# Designing a minibinder against a HigA antidote protein

The surface this binder covers combines an N-terminal loop rich in greasy side chains with neighboring helices that offer both nonpolar and polar groups. It belongs to a HigA family addiction module antidote protein from Burkholderiales, and the binder is a helical protein of 89 residues.

Target sequence: MITMHPGEYLQVSYMEPHGLTQKDLAASLGVSTAAVSRLLAGKSDLSPEMAVRLQLVFGRSAESWMSMQTSHSLALAKAALDPASVRPIFLGEKDAA

Starting binder: SKKEEEIYKKGMAELKESINKKLELEKSDFVKNFIRGLFKAPDFGEALEKAGKEIENMKDEKDRKRALAIFLDLQDGYKQILKKIKEAQ

The binder's fourth helix makes most of the contacts, running past target Met4, Glu8, Tyr9, Val12, Arg60, Ser64 and Met68. Its third helix meets target Ile2, and its first reaches target Pro17 and His18. All structures here are computed, and each effect on binding comes from a calculation, with no experiment behind it. Every round changes the running best and is compared with it.

Round 1. K22R/E56D/R66G/L68N alters binder Lys22, which grazes target Tyr9 and Tyr14, along with Glu56 (against target Ile2), Arg66 (against Val12) and Leu68 (against Ile2 and Met4). The set is predicted to weaken binding greatly. Arg22 gains a hydrogen bond to the target's Val12 backbone, but Asp56 and Gly66 hardly reach their partners, Asn68 keeps only Ile2, and binder Lys65 stops packing on Glu8. Thinner packing may be responsible, and glycine can also destabilize a helix.

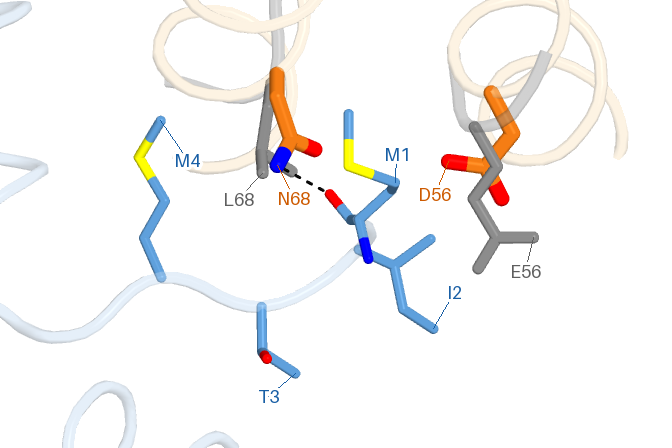
L68N and E56D near target Ile2 and Met4, with old side chains in gray, new ones in orange and target residues in blue. Each close-up shows one of several predicted models, with close polar atoms joined by dashes; some don't hold up in repeat predictions, and the text doesn't count them.

Round 2. K22L/L25K/E56D/K65R revisits binder positions 22 and 56. It also replaces Leu25, which rests on target Pro17 and His18, and Lys65, which packs and forms a salt bridge with target Glu8. Together these are predicted to impair binding. Arg65 pairs with both Glu8 and Glu16 and touches Val12, but Leu22 and Asp56 have no lasting contact, Lys25 only skims His18, and binder Ala69 loses Met4. The extra salt bridge apparently cannot repay the lost packing.

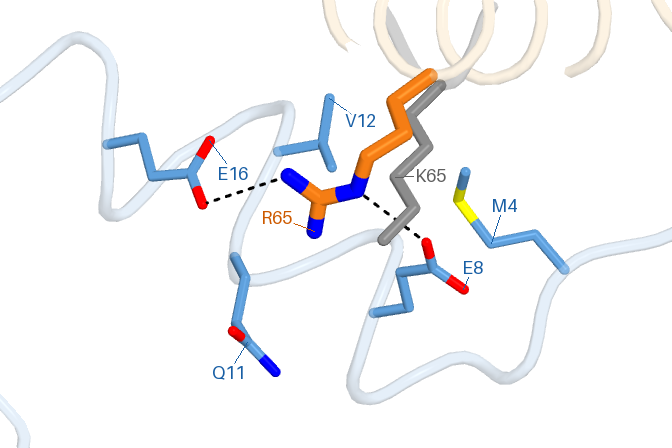
K65R with target Glu8, Val12 and Glu16.

Round 3. D76N removes the charge from binder Asp76, a hydrogen-bond partner of target Ser64. This is predicted to diminish binding. Asn76 keeps the bond and lies against target Arg60, so the likely cost is the missing negative charge near that arginine.

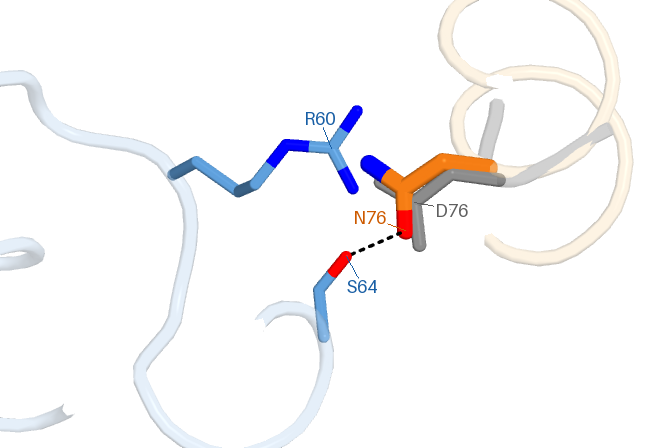
D76N beside target Arg60 and Ser64.

Round 4. L25M/L72M/D76E/K79R changes binder Leu25 and Asp76, plus Leu72, which packs on target Met68, and Lys79, which brushes Ser67. Though chemically conservative, the combination is predicted to weaken binding sharply. Met25 and Glu76 keep the old contacts and Met72 adds target Met4, while Arg79 makes no steady contact and binder Phe71 loses Ile2. These small shifts do not readily explain so large a drop.

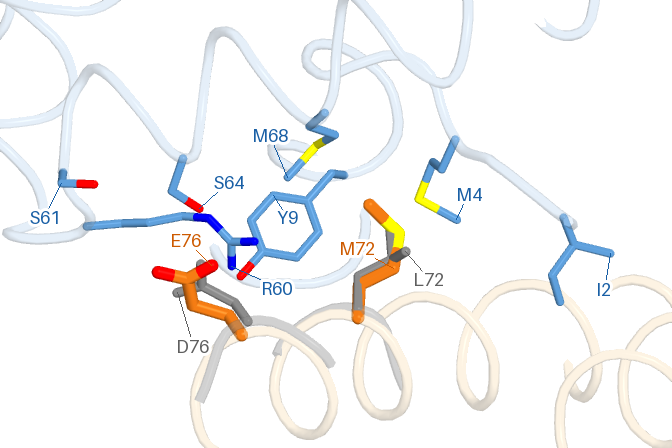
L72M and D76E near target Met4, Arg60, Ser64 and Met68.

Round 5. E4K/E14K/P42A/L72P combines changes at three binder positions lacking steady target contact with one at Leu72, the partner of target Met68. The result is predicted to impair binding severely, and no reliable bound arrangement emerges. Proline is the natural suspect because it breaks backbone hydrogen bonding in the main contact helix, though it is not tested alone.

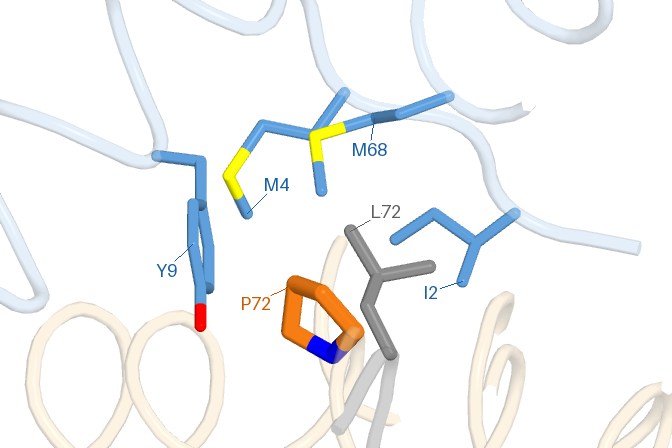
L72P with target Ile2, Met4, Tyr9 and Met68.

Round 6. E56I/K65Y/R66M/A69W replaces the binder residues at target Ile2, Glu8 and Val12, together with Ala69, which nestles among Met4, Tyr9 and Val12. This group is predicted to diminish binding drastically. The binder cannot be placed with confidence. Tryptophan may be too large for alanine's spot, and tyrosine cannot form the salt bridge to Glu8.

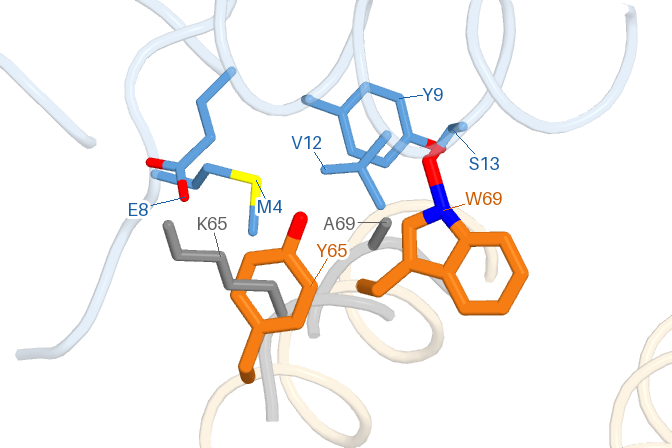
A69W and K65Y near target Met4, Glu8, Tyr9 and Val12.

Round 7. K22M acts on the binder lysine that lightly touches target Tyr9 and Tyr14. On its own, it is predicted to weaken binding. Met22 holds no steady contact. The lysine's charge may matter, but such faint contacts leave the cause unclear.

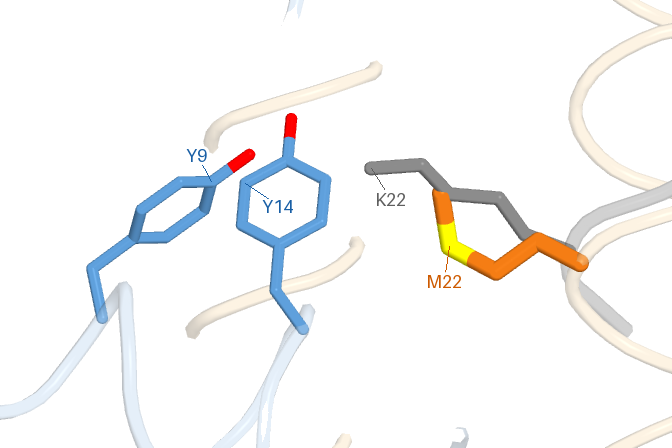
K22M with target Tyr9 and Tyr14.

Round 8. L72V shortens the binder leucine lying against target Met68. The change is predicted to impair binding. Val72 touches both Tyr9 and Met68, and binder Gln75 picks up target Met1, while Lys65 stops packing on Glu8. Valine may fill the space less well, and its branching next to the backbone suits a helix poorly.

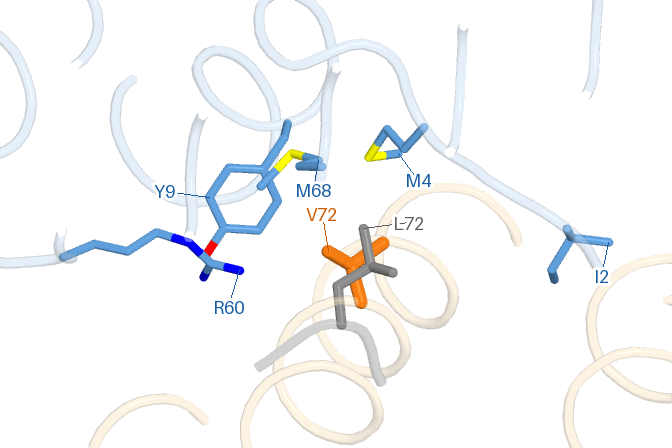
L72V among target Met4, Tyr9 and Met68.

Round 9. E56Y/K65W/R66H/L68F puts aromatic rings at binder positions that contact target Ile2, Glu8, Val12 and Met4. The four are predicted to diminish binding substantially. Tyr56 keeps Ile2, Phe68 spans Ile2 through Met4, and His66 retains Val12 while hydrogen bonding to Glu16. However, Trp65 trades the Glu8 salt bridge for Met4, and binder Phe71 loses Ile2, which suggests crowding around the target's loop.

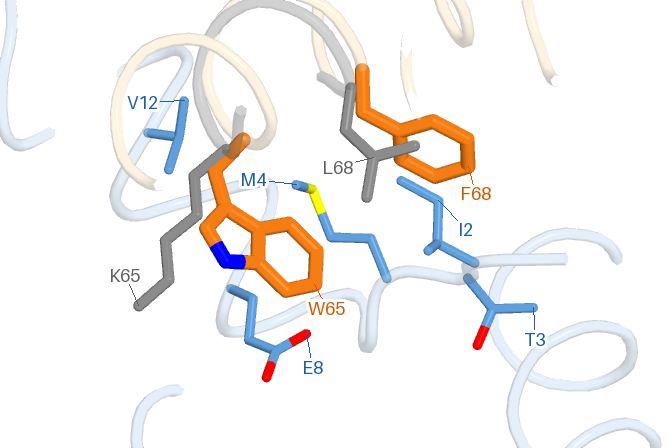
L68F and K65W near target Ile2, Thr3, Met4 and Glu8.

Round 10. D73E lengthens binder Asp73, which packs on target Tyr9, hydrogen bonds to it and forms a salt bridge with Arg60. One added methylene is predicted to weaken binding greatly. Glu73 scarcely touches either partner. Since the charge is the same, the site seems to depend on exactly where the carboxylate sits.

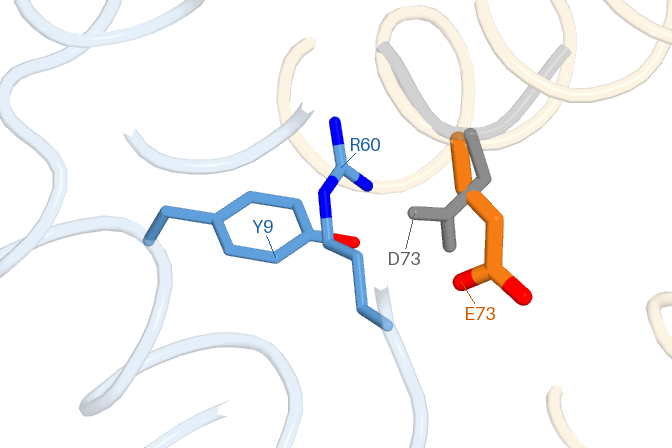
D73E with target Tyr9 and Arg60.

Round 11. E26V/G52A/E56K/F71W changes binder Glu26, a loop residue without steady target contact, and three residues around target Ile2: Gly52 grazes it, while Glu56 and Phe71 pack on it. This set is predicted to strengthen binding and becomes the running best. Ala52 now packs on Ile2 alongside Lys56 and Trp71, and Val26 still makes no steady contact. A snugger enclosure of Ile2 is plausible, though no single change can claim the gain.

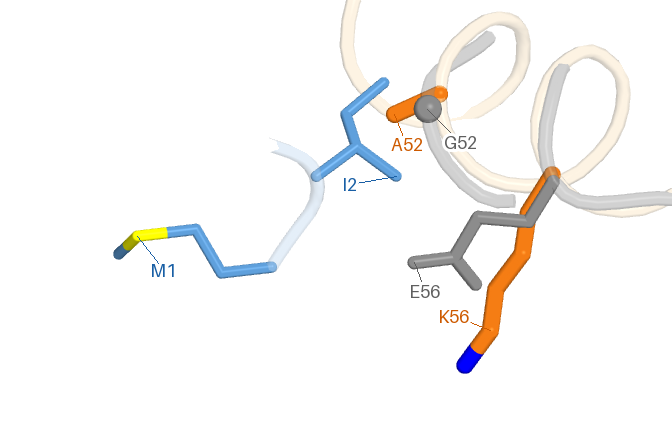
E56K and G52A beside target Met1 and Ile2.

Round 12. K56Q swaps the binder's new lysine, which lies on target Ile2, for a neutral residue. It is predicted to leave binding about the same, so Lys56 stays. Gln56 also packs on Ile2, suggesting that a positive charge is not essential here.

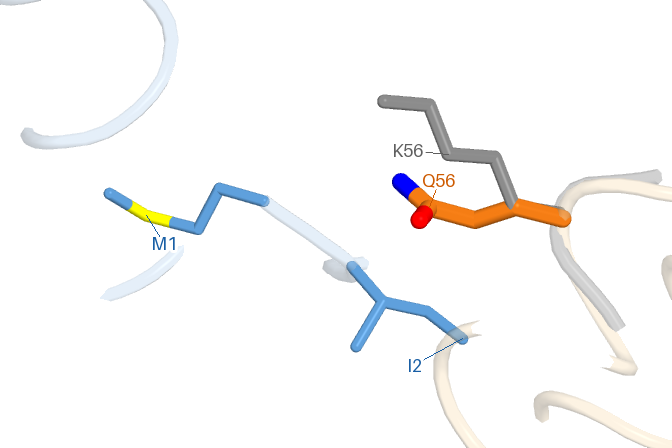
K56Q next to target Met1 and Ile2.

Round 13. L72A trims the binder's contact with target Met68 to a methyl group. That is predicted to impair binding heavily. Ala72 only just reaches Arg60 and Met68 and probably leaves a cavity. Along with the valine result, this points to a need for leucine's bulk.

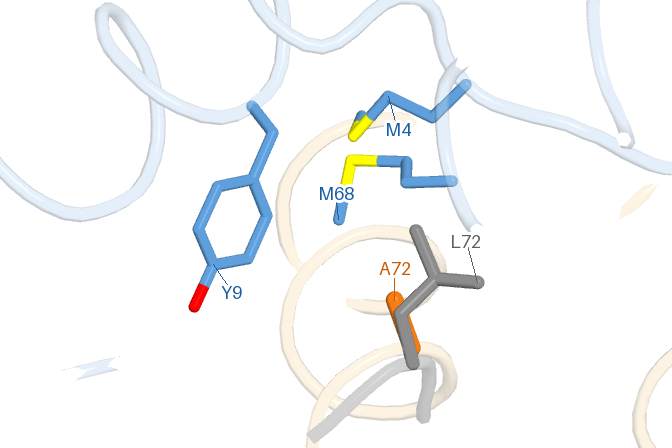
L72A with target Met4, Tyr9 and Met68.

Round 14. R66T replaces binder Arg66, which in the running best only brushes target Val12, Ser13 and Pro17. Predicted binding is essentially unchanged, and the arginine is kept. Thr66 just grazes Val12, as fits a peripheral position with little to lose.

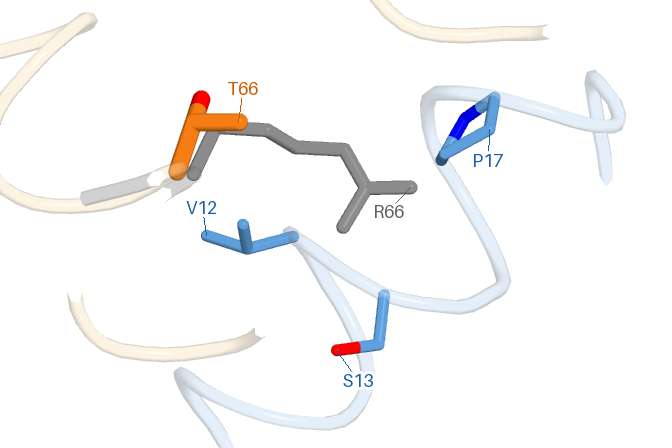
R66T near target Val12, Ser13 and Pro17.

Round 15. R66I/L72I/D73N/D76A changes that same binder arginine, Leu72 at target Met68, and both aspartates. Asp73 holds target Tyr9 and Arg60, while Asp76 now pairs with Arg60 as well as bonding to Ser64. The combination is predicted to diminish binding greatly. Ile66 packs on Val12 and Ile72 shifts to Met4 and Tyr9, but Asn73 and Ala76 retain only glancing contacts. Losing both acids at Arg60 is a likely cause, in line with rounds 3 and 10.

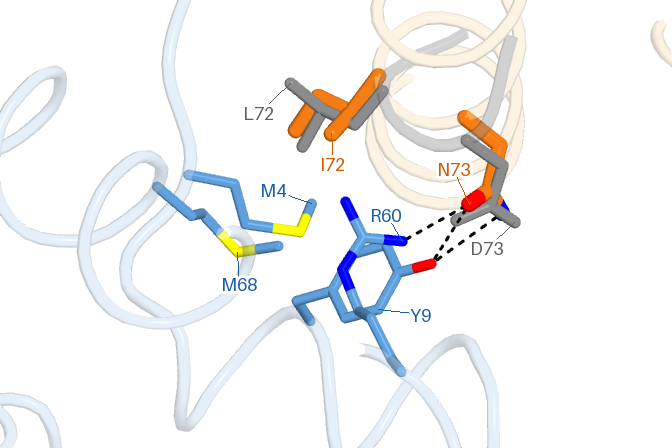
L72I and D73N among target Met4, Tyr9, Arg60 and Met68.

Round 16. L68S puts a small polar residue in place of binder Leu68, which packs on target Ile2 and Met4. It is predicted to boost binding and joins the running best. Ser68 keeps only Ile2 and binder Lys65 stops packing on Glu8, but Ala52 gains target Met1 and Lys56 hydrogen bonds to the Met1 backbone. The smaller side chain may let the target's N-terminus settle against the third helix.

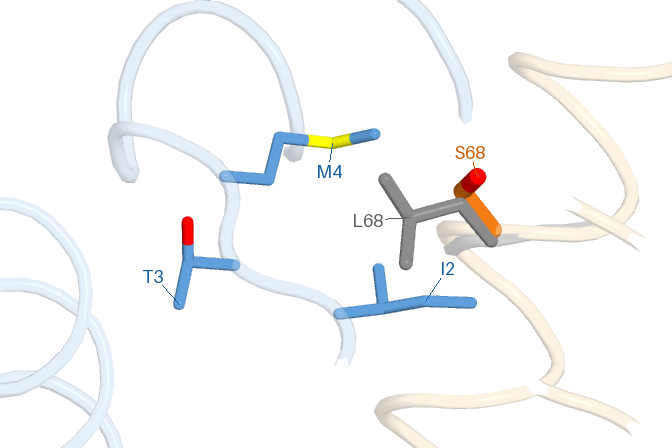
L68S beside target Ile2, Thr3 and Met4.

Round 17. S68A removes the hydroxyl from the binder serine touching target Ile2. This is predicted to have little effect on binding, and Ser68 remains. Ala68 still packs on Ile2, although binder Lys56 no longer does. Small size seems to count for more here than the hydroxyl.

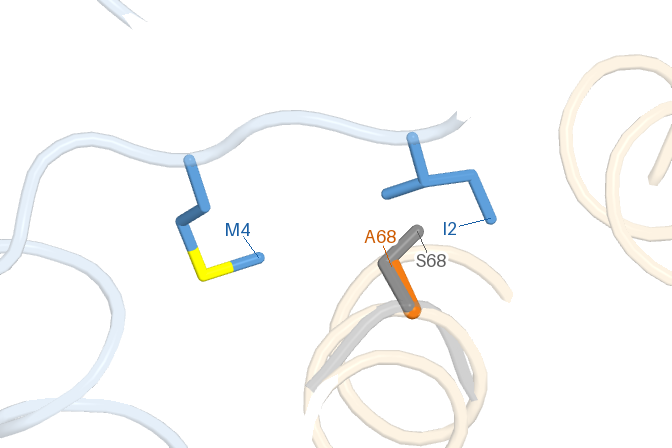
S68A with target Ile2 and Met4.

Round 18. R66A/S68L/A69R/D73S alters the binder's peripheral Arg66, Ser68 at target Ile2, Ala69 among Met4, Tyr9 and Val12, and Asp73 at Tyr9 and Arg60. These changes are predicted to weaken binding severely, leaving no trustworthy model of the complex. They undo round 16, probably crowd position 69 and remove a key carboxylate, though their separate costs are unknown.

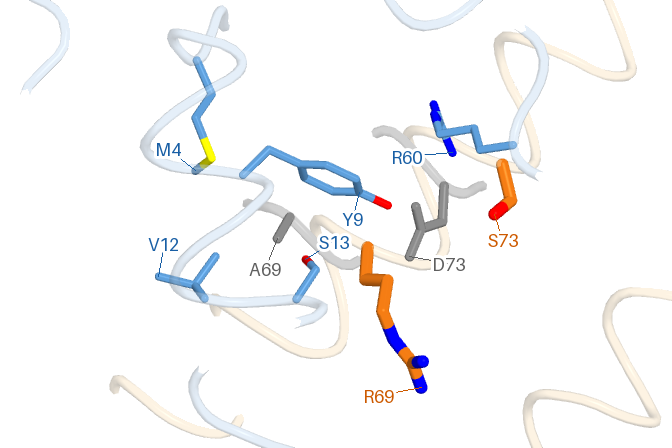
A69R and D73S near target Met4, Tyr9, Val12 and Arg60.

The overall best is the round 16 design, carrying E26V/G52A/E56K/L68S/F71W. It is predicted to strengthen binding greatly relative to the start, and its interface is modelled with confidence.

Final binder: SKKEEEIYKKGMAELKESINKKLELVKSDFVKNFIRGLFKAPDFGEALEKAAKEIKNMKDEKDRKRASAIWLDLQDGYKQILKKIKEAQ

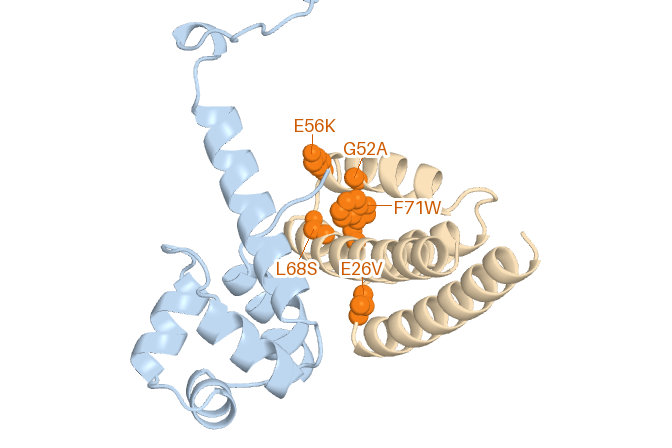
The final complex, with the target in pale blue, the binder in pale orange and side chains that differ from the start as orange spheres.

For this target, the predictions favor a close but uncrowded fit around its Met1 and Ile2, supplied by binder Ala52, Ile55, Lys56 and Trp71. Glutamine serves about as well at 56, and position 68 does best with a small residue such as serine or alanine. Binder position 72 favors leucine, which lies against target Met68 in earlier models and Ile2 and Met4 in the final one.

On the polar side, the predictions favor aspartate at binder position 73, facing target Tyr9 and Arg60, and at 76, facing Arg60 and Ser64. Lys22 is preferred over methionine, while position 66 tolerates threonine. Binder Leu25 on target Pro17 and His18, Lys65 at Glu8, and the small Ala69 against Met4, Tyr9 and Val12 also look worth keeping, though they are only ever changed in groups. The computed results argue against lengthening Asp73, neutralizing Asp76 or shrinking Leu72 and, less directly, against bulk at 69 or proline in the fourth helix.